# Designing a minibinder for an anti-anti-sigma factor

The binder covers a mostly helical surface on an anti-anti-sigma factor from Mycobacteriaceae, where leucines and small residues lie among a tyrosine, a histidine and a few charges. Every structure and binding outcome here comes from computation, not experiment.

Target: MSLSLTITTAGGSACLRVAGELDYQNTTELVTAVSQLITQQPAPTQIHLDFSELVFCDSAGLSGLLLVHRQTDQAGIELHLDQRPLVLDRLLHTTGTYEHLVTSVGRETATADPQGRNDTRPGETRVR

Starting binder, 63 residues in three helices: RSRWSKIIKRVLKLFKKEIKKAKKKGDKKKANALLRFVKDFAEQFGDDNEEVQEFYKEIFKIA

The two are predicted to dock like this:
Amino acid sequence: MSLSLTITTAGGSACLRVAGELDYQNTTELVTAVSQLITQQPAPTQIHLDFSELVFCDSAGLSGLLLVHRQTDQAGIELHLDQRPLVLDRLLHTTGTYEHLVTSVGRETATADPQGRNDTRPGETRVR
Amino acid sequence: RSRWSKIIKRVLKLFKKEIKKAKKKGDKKKANALLRFVKDFAEQFGDDNEEVQEFYKEIFKIA
């Protein structure tokens, strides 16, 4: 069980190809990679996660995606979950996270649950 | 609001199921790793929702 992350940057976009299994053993690697992209100077305006070669995702992997989404949203960076396989889409639908992670980015009229549109997070609890 | 609470609860239920399964198999390494992810999740998404707080407590009790 292994994860392969390939990072490609061009212009204002970054693409992370997430291949293999995203689970409790390696989710931190994904979160760290995105955190590093967010802190670049200049930071990308869009981050694309390419899941075309993803074959597995567990609860830890999903929690990592939620964290990455929050961090990119807070930084004003569009996060796109591209090429999602059935195994991921099923997980997103089962947990009710599909609209939050997938549809709210590409639609300005999407009703994001968390109000606080451009909001100040309660910034006391930052991820390490 | 309550939509976020429902999402969080569903994610925590998945964590709980996976942690129990790992403990049943004797896979302490996996169970402990999943608990670390729950702790991190709580720091990021564990606001003042009482049902969510009870789920966090229940999961940590399994450890």
């Amino acid at each position: 069980m292994s994860l392969s992350l390939t990072i490609t940057t061009a212009g204002g976009s970054a693409c992370l190809r997430v291949a293999g299994e995203l689970d409790y053993q390696n989710t931190t690697e994904l979160v760290t990679a995105v955190s590093q992209l967010i802190t670049q100077q200049p930071a990308p305006t869009q981050i694309h996660l390419d899941f075309s070669e993803l074959v597995f995702c567990d609860s830890a992997g999903l929690s990592g995606l939620l964290l990455v989404h929050r961090q990119t949203d807070q930084a004003g960076i569009e996060l796109h979950l591209d090429q999602r396989p059935l195994v991921l889409d099923r997980l997103l639908h089962t947990t009710g996270t599909y609209e939050h992670l997938v549809t709210s980015v590409g639609r300005e009229t999407a009703t994001a649950d968390p109000q606080g549109r451009n909001d100040t997070r309660p910034g006391e609890t930052r991820v390490r | 609001r309550s939509r976020w609470s429902k999402i969080i609860k569903r994610v925590l239920k998945l964590f709980k199921k996976e942690i129990k399964k790992a403990k049943k198999k004797g896979d302490k390494k996996k169970a402990n790793a999943l608990l670390r992810f729950v702790k991190d999740f709580a720091e990021q998404f564990g606001d003042d929702n009482e049902e969510v707080q009870e789920f966090y407590k229940e999961i940590f009790k399994i450890a």

Each round mutates the current lead, the best binder so far, beginning with this one.

## Round 1: Arg10 to Asn, Phe41 to His

In the binder's first helix, Arg10 touches target Thr95; in its second, Phe41 lies against target Ser63 and Leu66. How does the mutant compare with the current lead?

It is predicted to underperform. Asn10 adds a hydrogen bond to the Thr95 backbone, but His41 finds no steady contact. Polar histidine may be a poor partner for leucine.

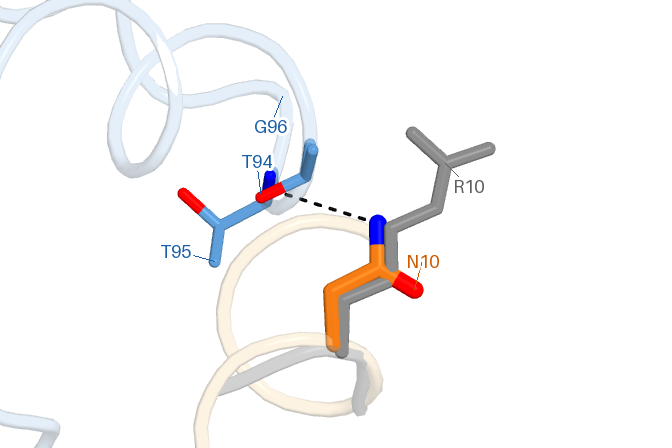
Arg10 to Asn beside target Thr95, with the old side chain gray, the new one orange and target residues blue. Here and below, any dashes link polar atoms that lie close in one sampled model; the text goes by what most predictions agree on, which may be fewer bonds.

## Round 2: Trp4 to Phe, Phe37 to Leu

Trp4, in the first helix, meets target His100. Phe37, in the second, spans target Tyr24, Thr27 and Ala60. Do these mutations hurt binding?

Yes, predicted binding falls sharply. Both replacements keep their partners, but binder Phe15 and Glu18 loosen their hold on target Ser59. The smaller side chains may seat the helices less well.

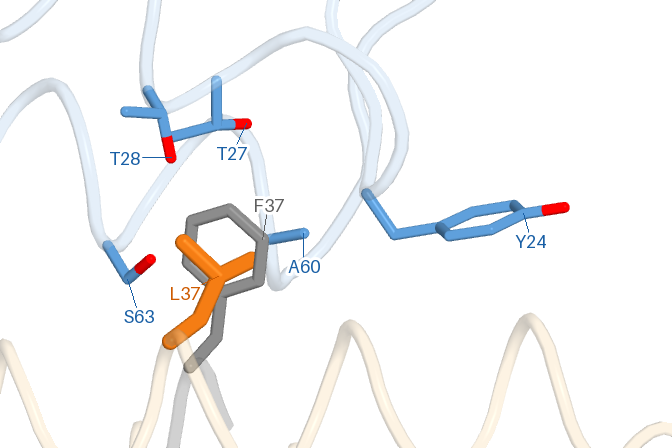
Phe37 to Leu near target Tyr24, Thr27 and Ala60.

## Round 3: Lys9 to Leu, Glu18 to Gln, Lys30 to Arg

In the first helix, Lys9 has no steady contact, while Glu18 hydrogen-bonds to target Ser59 beside the like-charged Asp58. Second-helix Lys30 touches target Tyr24. True or false: the mutant is predicted to bind less well?

True, its modelled binding is weaker. Gln18 removes the repulsion and hydrogen-bonds to both Asp58 and Ser59, Arg30 keeps Tyr24, and Leu9 stays uninvolved. These contacts do not explain the loss.

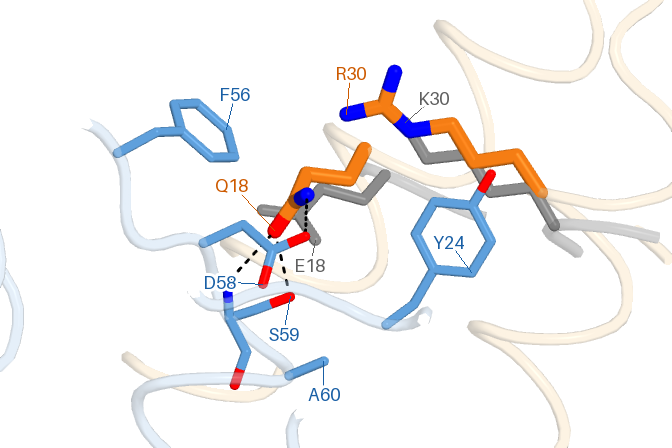
Glu18 to Gln and Lys30 to Arg near target Tyr24, Asp58 and Ser59.

## Round 4: Ile7 to Val, Arg10 to Gly

First-helix Ile7 only grazes target Thr95, Gly96 and Thr97, while Arg10 rests on Thr95. Briefly, what is the effect on binding?

Essentially none is predicted, so the current lead stays. Gly10 nearly loses Thr95, but binder Val7 and Val11 now reach target Leu66 and Leu62, respectively. This hydrophobic packing may compensate.

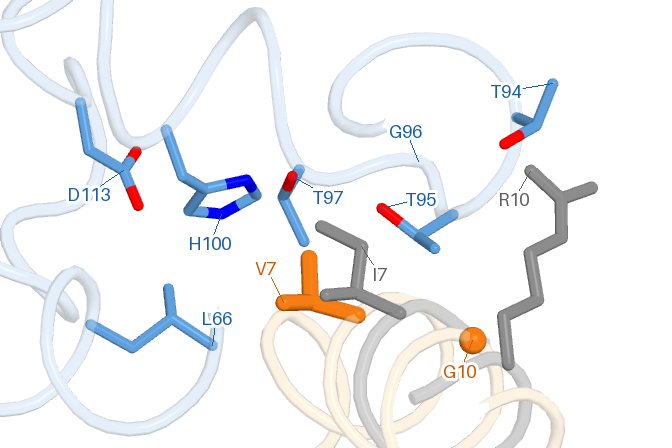
Ile7 to Val and Arg10 to Gly near target Leu66 and Thr95.

## Round 5: Arg3 to Gln, Phe45 to Arg

First-helix Arg3 has no steady partner. Second-helix Phe45 covers target Leu66, Leu67 and Arg70. What happens to binding with these mutations?

It is expected to get much weaker. Gln3 merely brushes target His100. Arg45 makes a backbone hydrogen bond with Arg70 but abandons the leucines. Lost packing and neighboring positive charges probably both contribute.

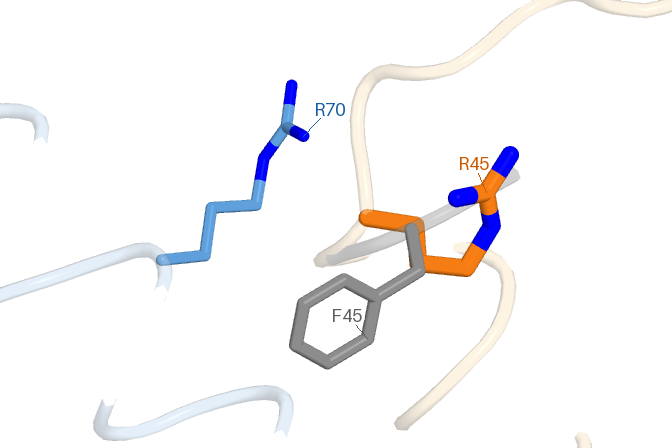
Phe45 to Arg beside target Arg70, with the old binder overlaid on the new pose.

## Round 6: Arg1 to Ser, Arg10 to Asn, Gln44 to Asn

Terminal Arg1 has no steady contact, and Arg10 touches target Thr95. Second-helix Gln44 meets target Leu67 and makes a backbone hydrogen bond with Arg70. Is this combination deleterious?

No, it is predicted to be advantageous, and all three mutations enter the current lead. Ser1 stays free, Asn44 preserves the old contacts, and Asn10 again bonds to the Thr95 backbone. Binder Arg3 also gains a salt bridge with target Glu99. The new polar links may help, though no single mutation can claim the gain. Asn10's presence here points to His41 as the liability in round 1.

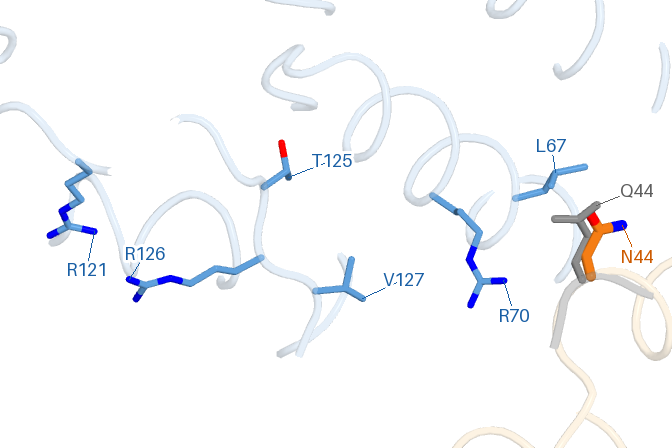
Gln44 to Asn near target Leu67 and Arg70.

## Round 7: Glu18 to Gln, Lys30 to Glu, Leu34 to Glu

Glu18 bonds to target Ser59, while Lys30 and Leu34 flank target Tyr24 from the second helix. How does this variant measure up?

It is predicted to bind less well than the current lead. Gln18 bonds only to target Asp58, and binder Arg3 loses its salt bridge. Both glutamates still touch Tyr24, but their charge may be unwelcome near Asp58.

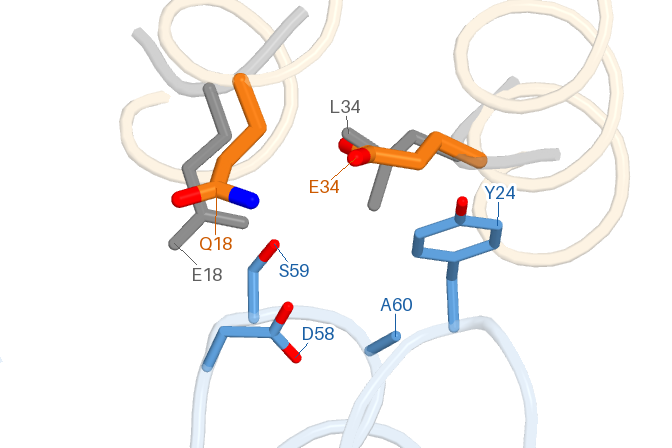
Glu18 to Gln and Leu34 to Glu near target Tyr24, Asp58 and Ser59.

## Round 8: Arg3 to Tyr, Leu34 to Ala, Phe45 to Leu

Arg3 pairs with target Glu99, Leu34 touches target Tyr24, and Phe45 covers target Leu66, Leu67 and Arg70. Does this set harm binding?

Yes, severely in the prediction, and the binder shifts position. Tyr3 cannot form the salt bridge. Ala34 and Leu45 keep their partners but offer less hydrophobic surface, which may loosen the fit.

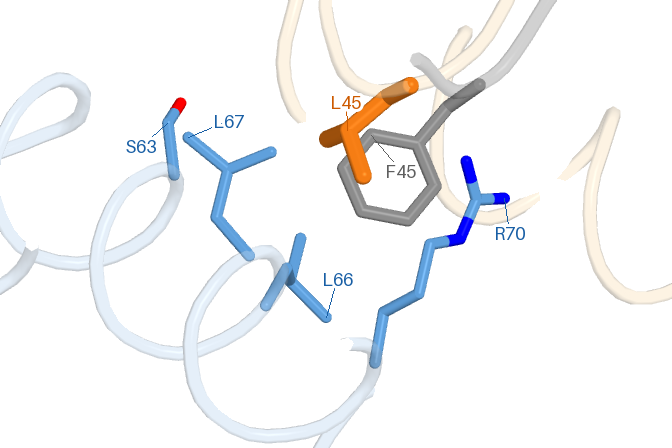
Phe45 to Leu near target Leu66, Leu67 and Arg70.

## Round 9: Ala42 to Val, Phe55 to Leu

Neither second-helix Ala42 nor third-helix Phe55 steadily contacts the target. True or false: changing them weakens computed binding?

False; predicted binding improves, and both mutations join the current lead. Neither new residue has a steady target contact either. Adjusted packing between the binder's own helices is one possible explanation.

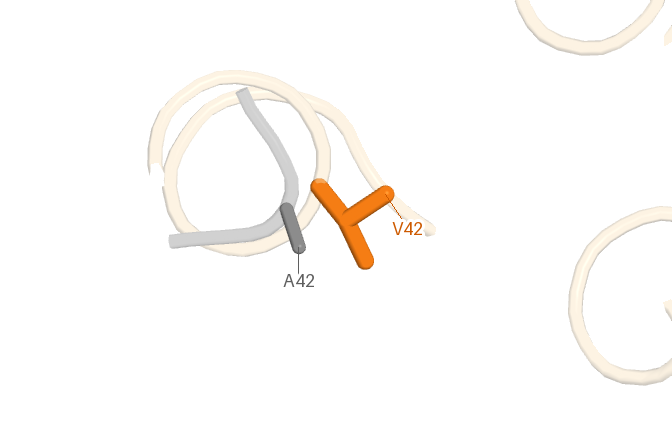
Ala42 to Val, with no target residue close enough to draw.

## Round 10: Phe37 to Val, Phe45 to Tyr

Phe37 spans target Tyr24, Thr27 and Ala60, and Phe45 sits against target Leu66, Leu67 and Arg70. In short, how does binding respond?

It is greatly impaired in the model. Tyr45 keeps its partners and adds hydrogen bonds to the leucines' backbone, while Val37 retains only Ala60. Valine seems too short, although the tyrosine may also carry a cost.

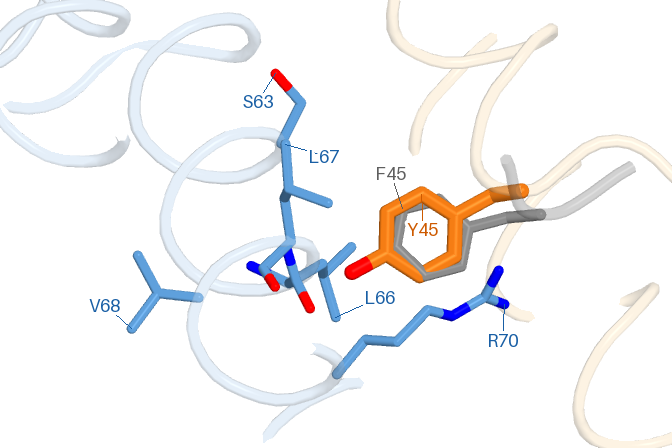
Phe45 to Tyr near target Leu66, Leu67 and Arg70.

## Round 11: Glu18 to Gln, Phe37 to His, Asn49 to Asp

Glu18 bonds to target Ser59, Phe37 meets target Tyr24, Thr27 and Ala60, and loop residue Asn49 has no steady partner. What happens if all three change?

Predicted binding is roughly unchanged, and none is kept. Gln18 bonds to target Asp58 and Ser59; Asp49 stays free. His37 loses Thr27 but touches Tyr24 and Ala60 and bonds to the Tyr24 backbone. Its flat ring may stand in for phenylalanine's.

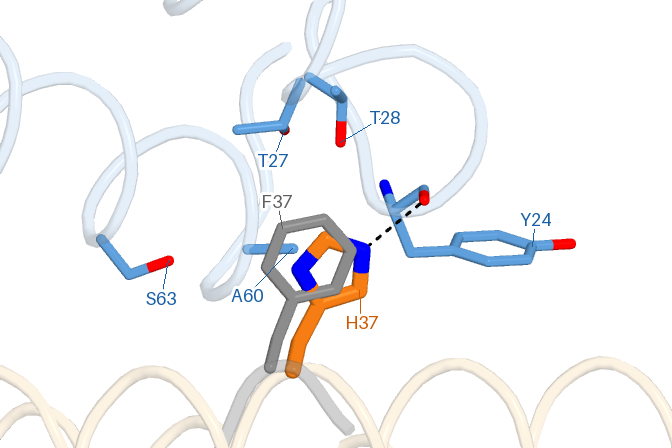
Phe37 to His near target Tyr24, Thr27 and Ala60.

## Round 12: Lys30 to Arg, Phe37 to His

Both original residues lean on target Tyr24, with Phe37 also reaching Thr27 and Ala60. Is replacing them detrimental?

No, it is computed to be neutral, so the current lead stands. Arg30 adds a salt bridge to target Asp58, and His37 keeps the old contacts while bonding to the Tyr24 backbone. These polar links may only repay the cost of displacing water.

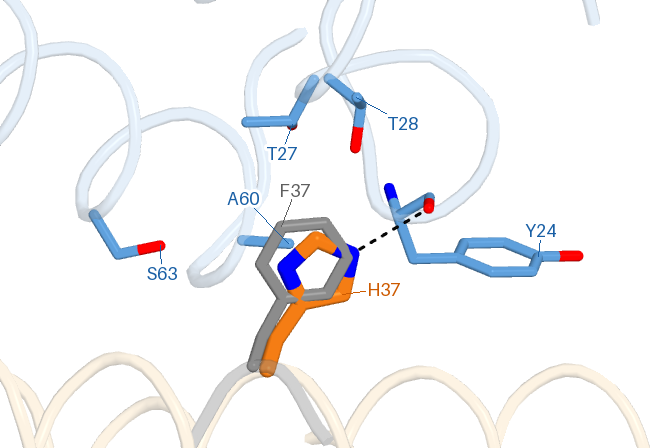
Phe37 to His beside target Tyr24, Thr27 and Ala60.

## Round 13: Trp4 to Met, Glu18 to Gln, Phe41 to His

Trp4 rests on target His100, Glu18 bonds to target Ser59, and Phe41 meets target Ser63 and Leu66. How does this mutant fare against the current lead?

It is predicted to fall far short. Gln18 bonds to target Asp58 and Ser59, but Met4 scarcely reaches His100, and His41 only skims target Thr28 and Leu67. Weaker packing at both positions is the likely cause.

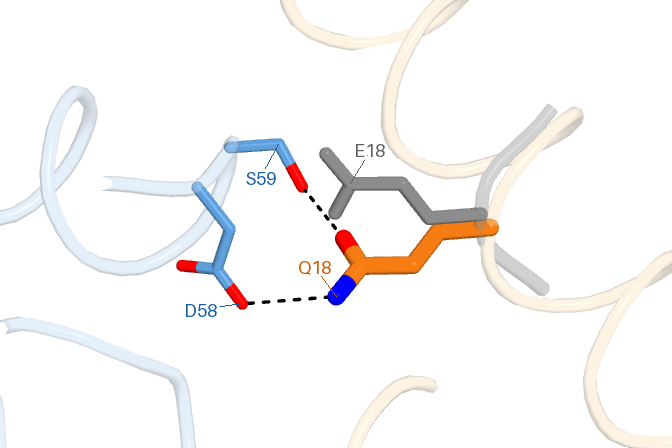
Glu18 to Gln beside target Asp58 and Ser59.

## Round 14: Ile19 to Val, Lys30 to Arg

First-helix Ile19 has no steady target contact; Lys30 touches target Tyr24. Does this pair hurt binding?

No, modelled binding hardly moves, and neither is adopted. Val19 remains uninvolved. Arg30 again bridges to target Asp58, while binder Leu34 slips off Tyr24, perhaps offsetting any gain.

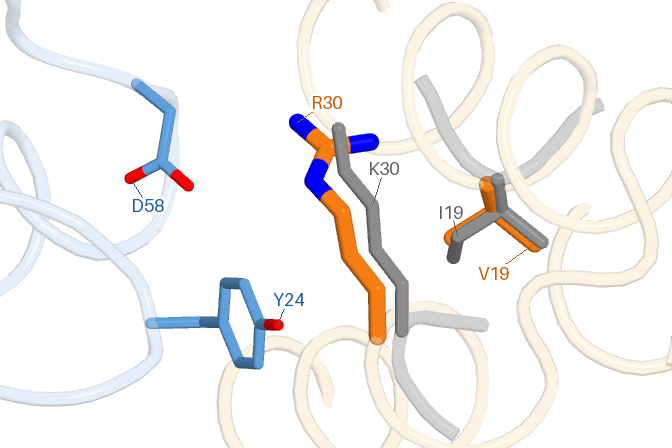
Lys30 to Arg and Ile19 to Val, with target Tyr24 and Asp58.

## Round 15: Phe37 to His, Ile59 to Val

Phe37 covers target Tyr24, Thr27 and Ala60; third-helix Ile59 has no steady target partner. True or false: the mutant loses ground?

False; it is expected to bind about as well, leaving the current lead in place. His37 retains those contacts and adds its backbone bond, Val59 stays off the interface, and binder Phe41 loses target Leu66. Again, a ring seems sufficient at position 37.

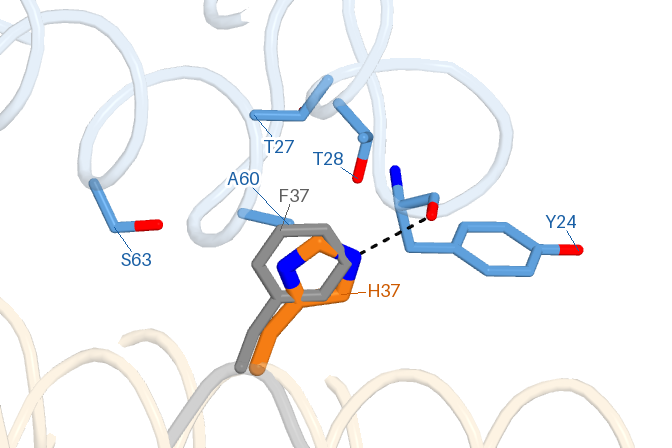
Phe37 to His next to target Tyr24, Thr27 and Ala60.

## Round 16: Val11 to Leu, Leu34 to Ile

First-helix Val11 lightly brushes target Leu62, Leu66, Thr95 and Thr97, while Leu34 touches target Tyr24. Briefly, what changes in binding?

Little is predicted to change, so neither is retained. Leu11 settles against target Leu62, Ser63 and Thr95, and Ile34 keeps Tyr24. Both sites appear to tolerate these similar hydrophobic side chains.

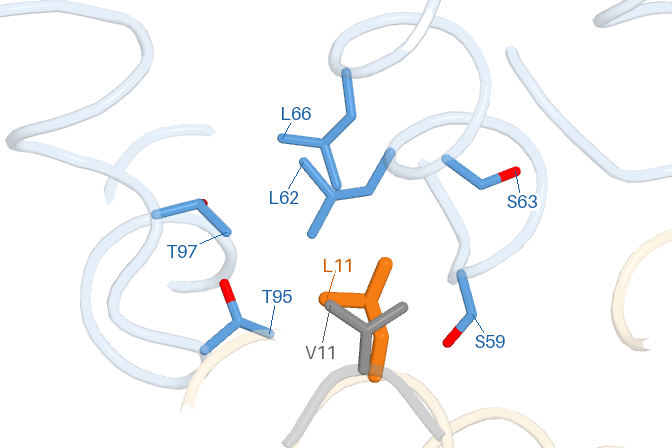
Val11 to Leu near target Leu62, Ser63 and Thr95.

## What the target wants

The best design comes from round 9 and carries Arg1 to Ser, Arg10 to Asn, Ala42 to Val, Gln44 to Asn and Phe55 to Leu. It is predicted to bind far better than the start, with a confidently modelled interface.

Final binder: SSRWSKIIKNVLKLFKKEIKKAKKKGDKKKANALLRFVKDFVENFGDDNEEVQELYKEIFKIA

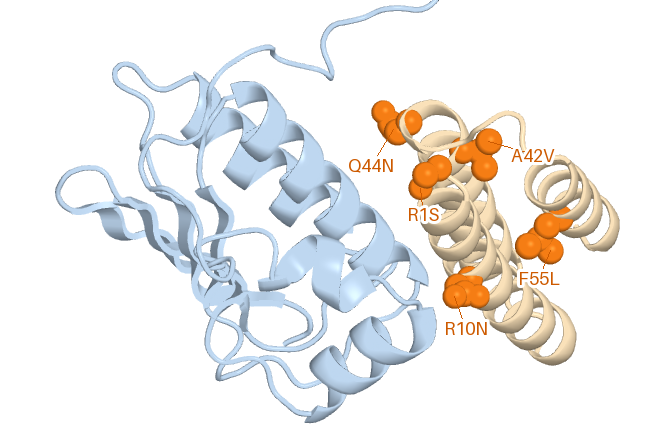
The final complex, with the target pale blue, the binder pale orange and the mutated side chains as orange spheres.

The predictions favor an aromatic framework, though mutations always came in groups and individual roles are inferred. Keep binder Trp4 against target His100, and Phe41 and Phe45 along the target helix bearing Ser63, Leu66, Leu67 and Arg70. Binder position 37 suits a ring, Phe or His, beside target Tyr24, with hydrophobic Leu or Ile at 34. Binder Leu14 and Phe15 cover the area around target Ser59 but go untested.

Around this framework, the favored design pairs binder Arg3 with target Glu99, Asn10 with the Thr95 backbone, Glu18 with Ser59 and Asn44 with Arg70. Lys or Arg serves at binder position 30, and Val42 with Leu55 appears to help indirectly.

The predictions argue against smaller side chains at binder position 4, aliphatic ones at 37, histidine at 41, replacing Phe45, and paired glutamates at 30 and 34. Extra hydrogen bonds or salt bridges do not reliably improve predicted binding, especially where packing is lost.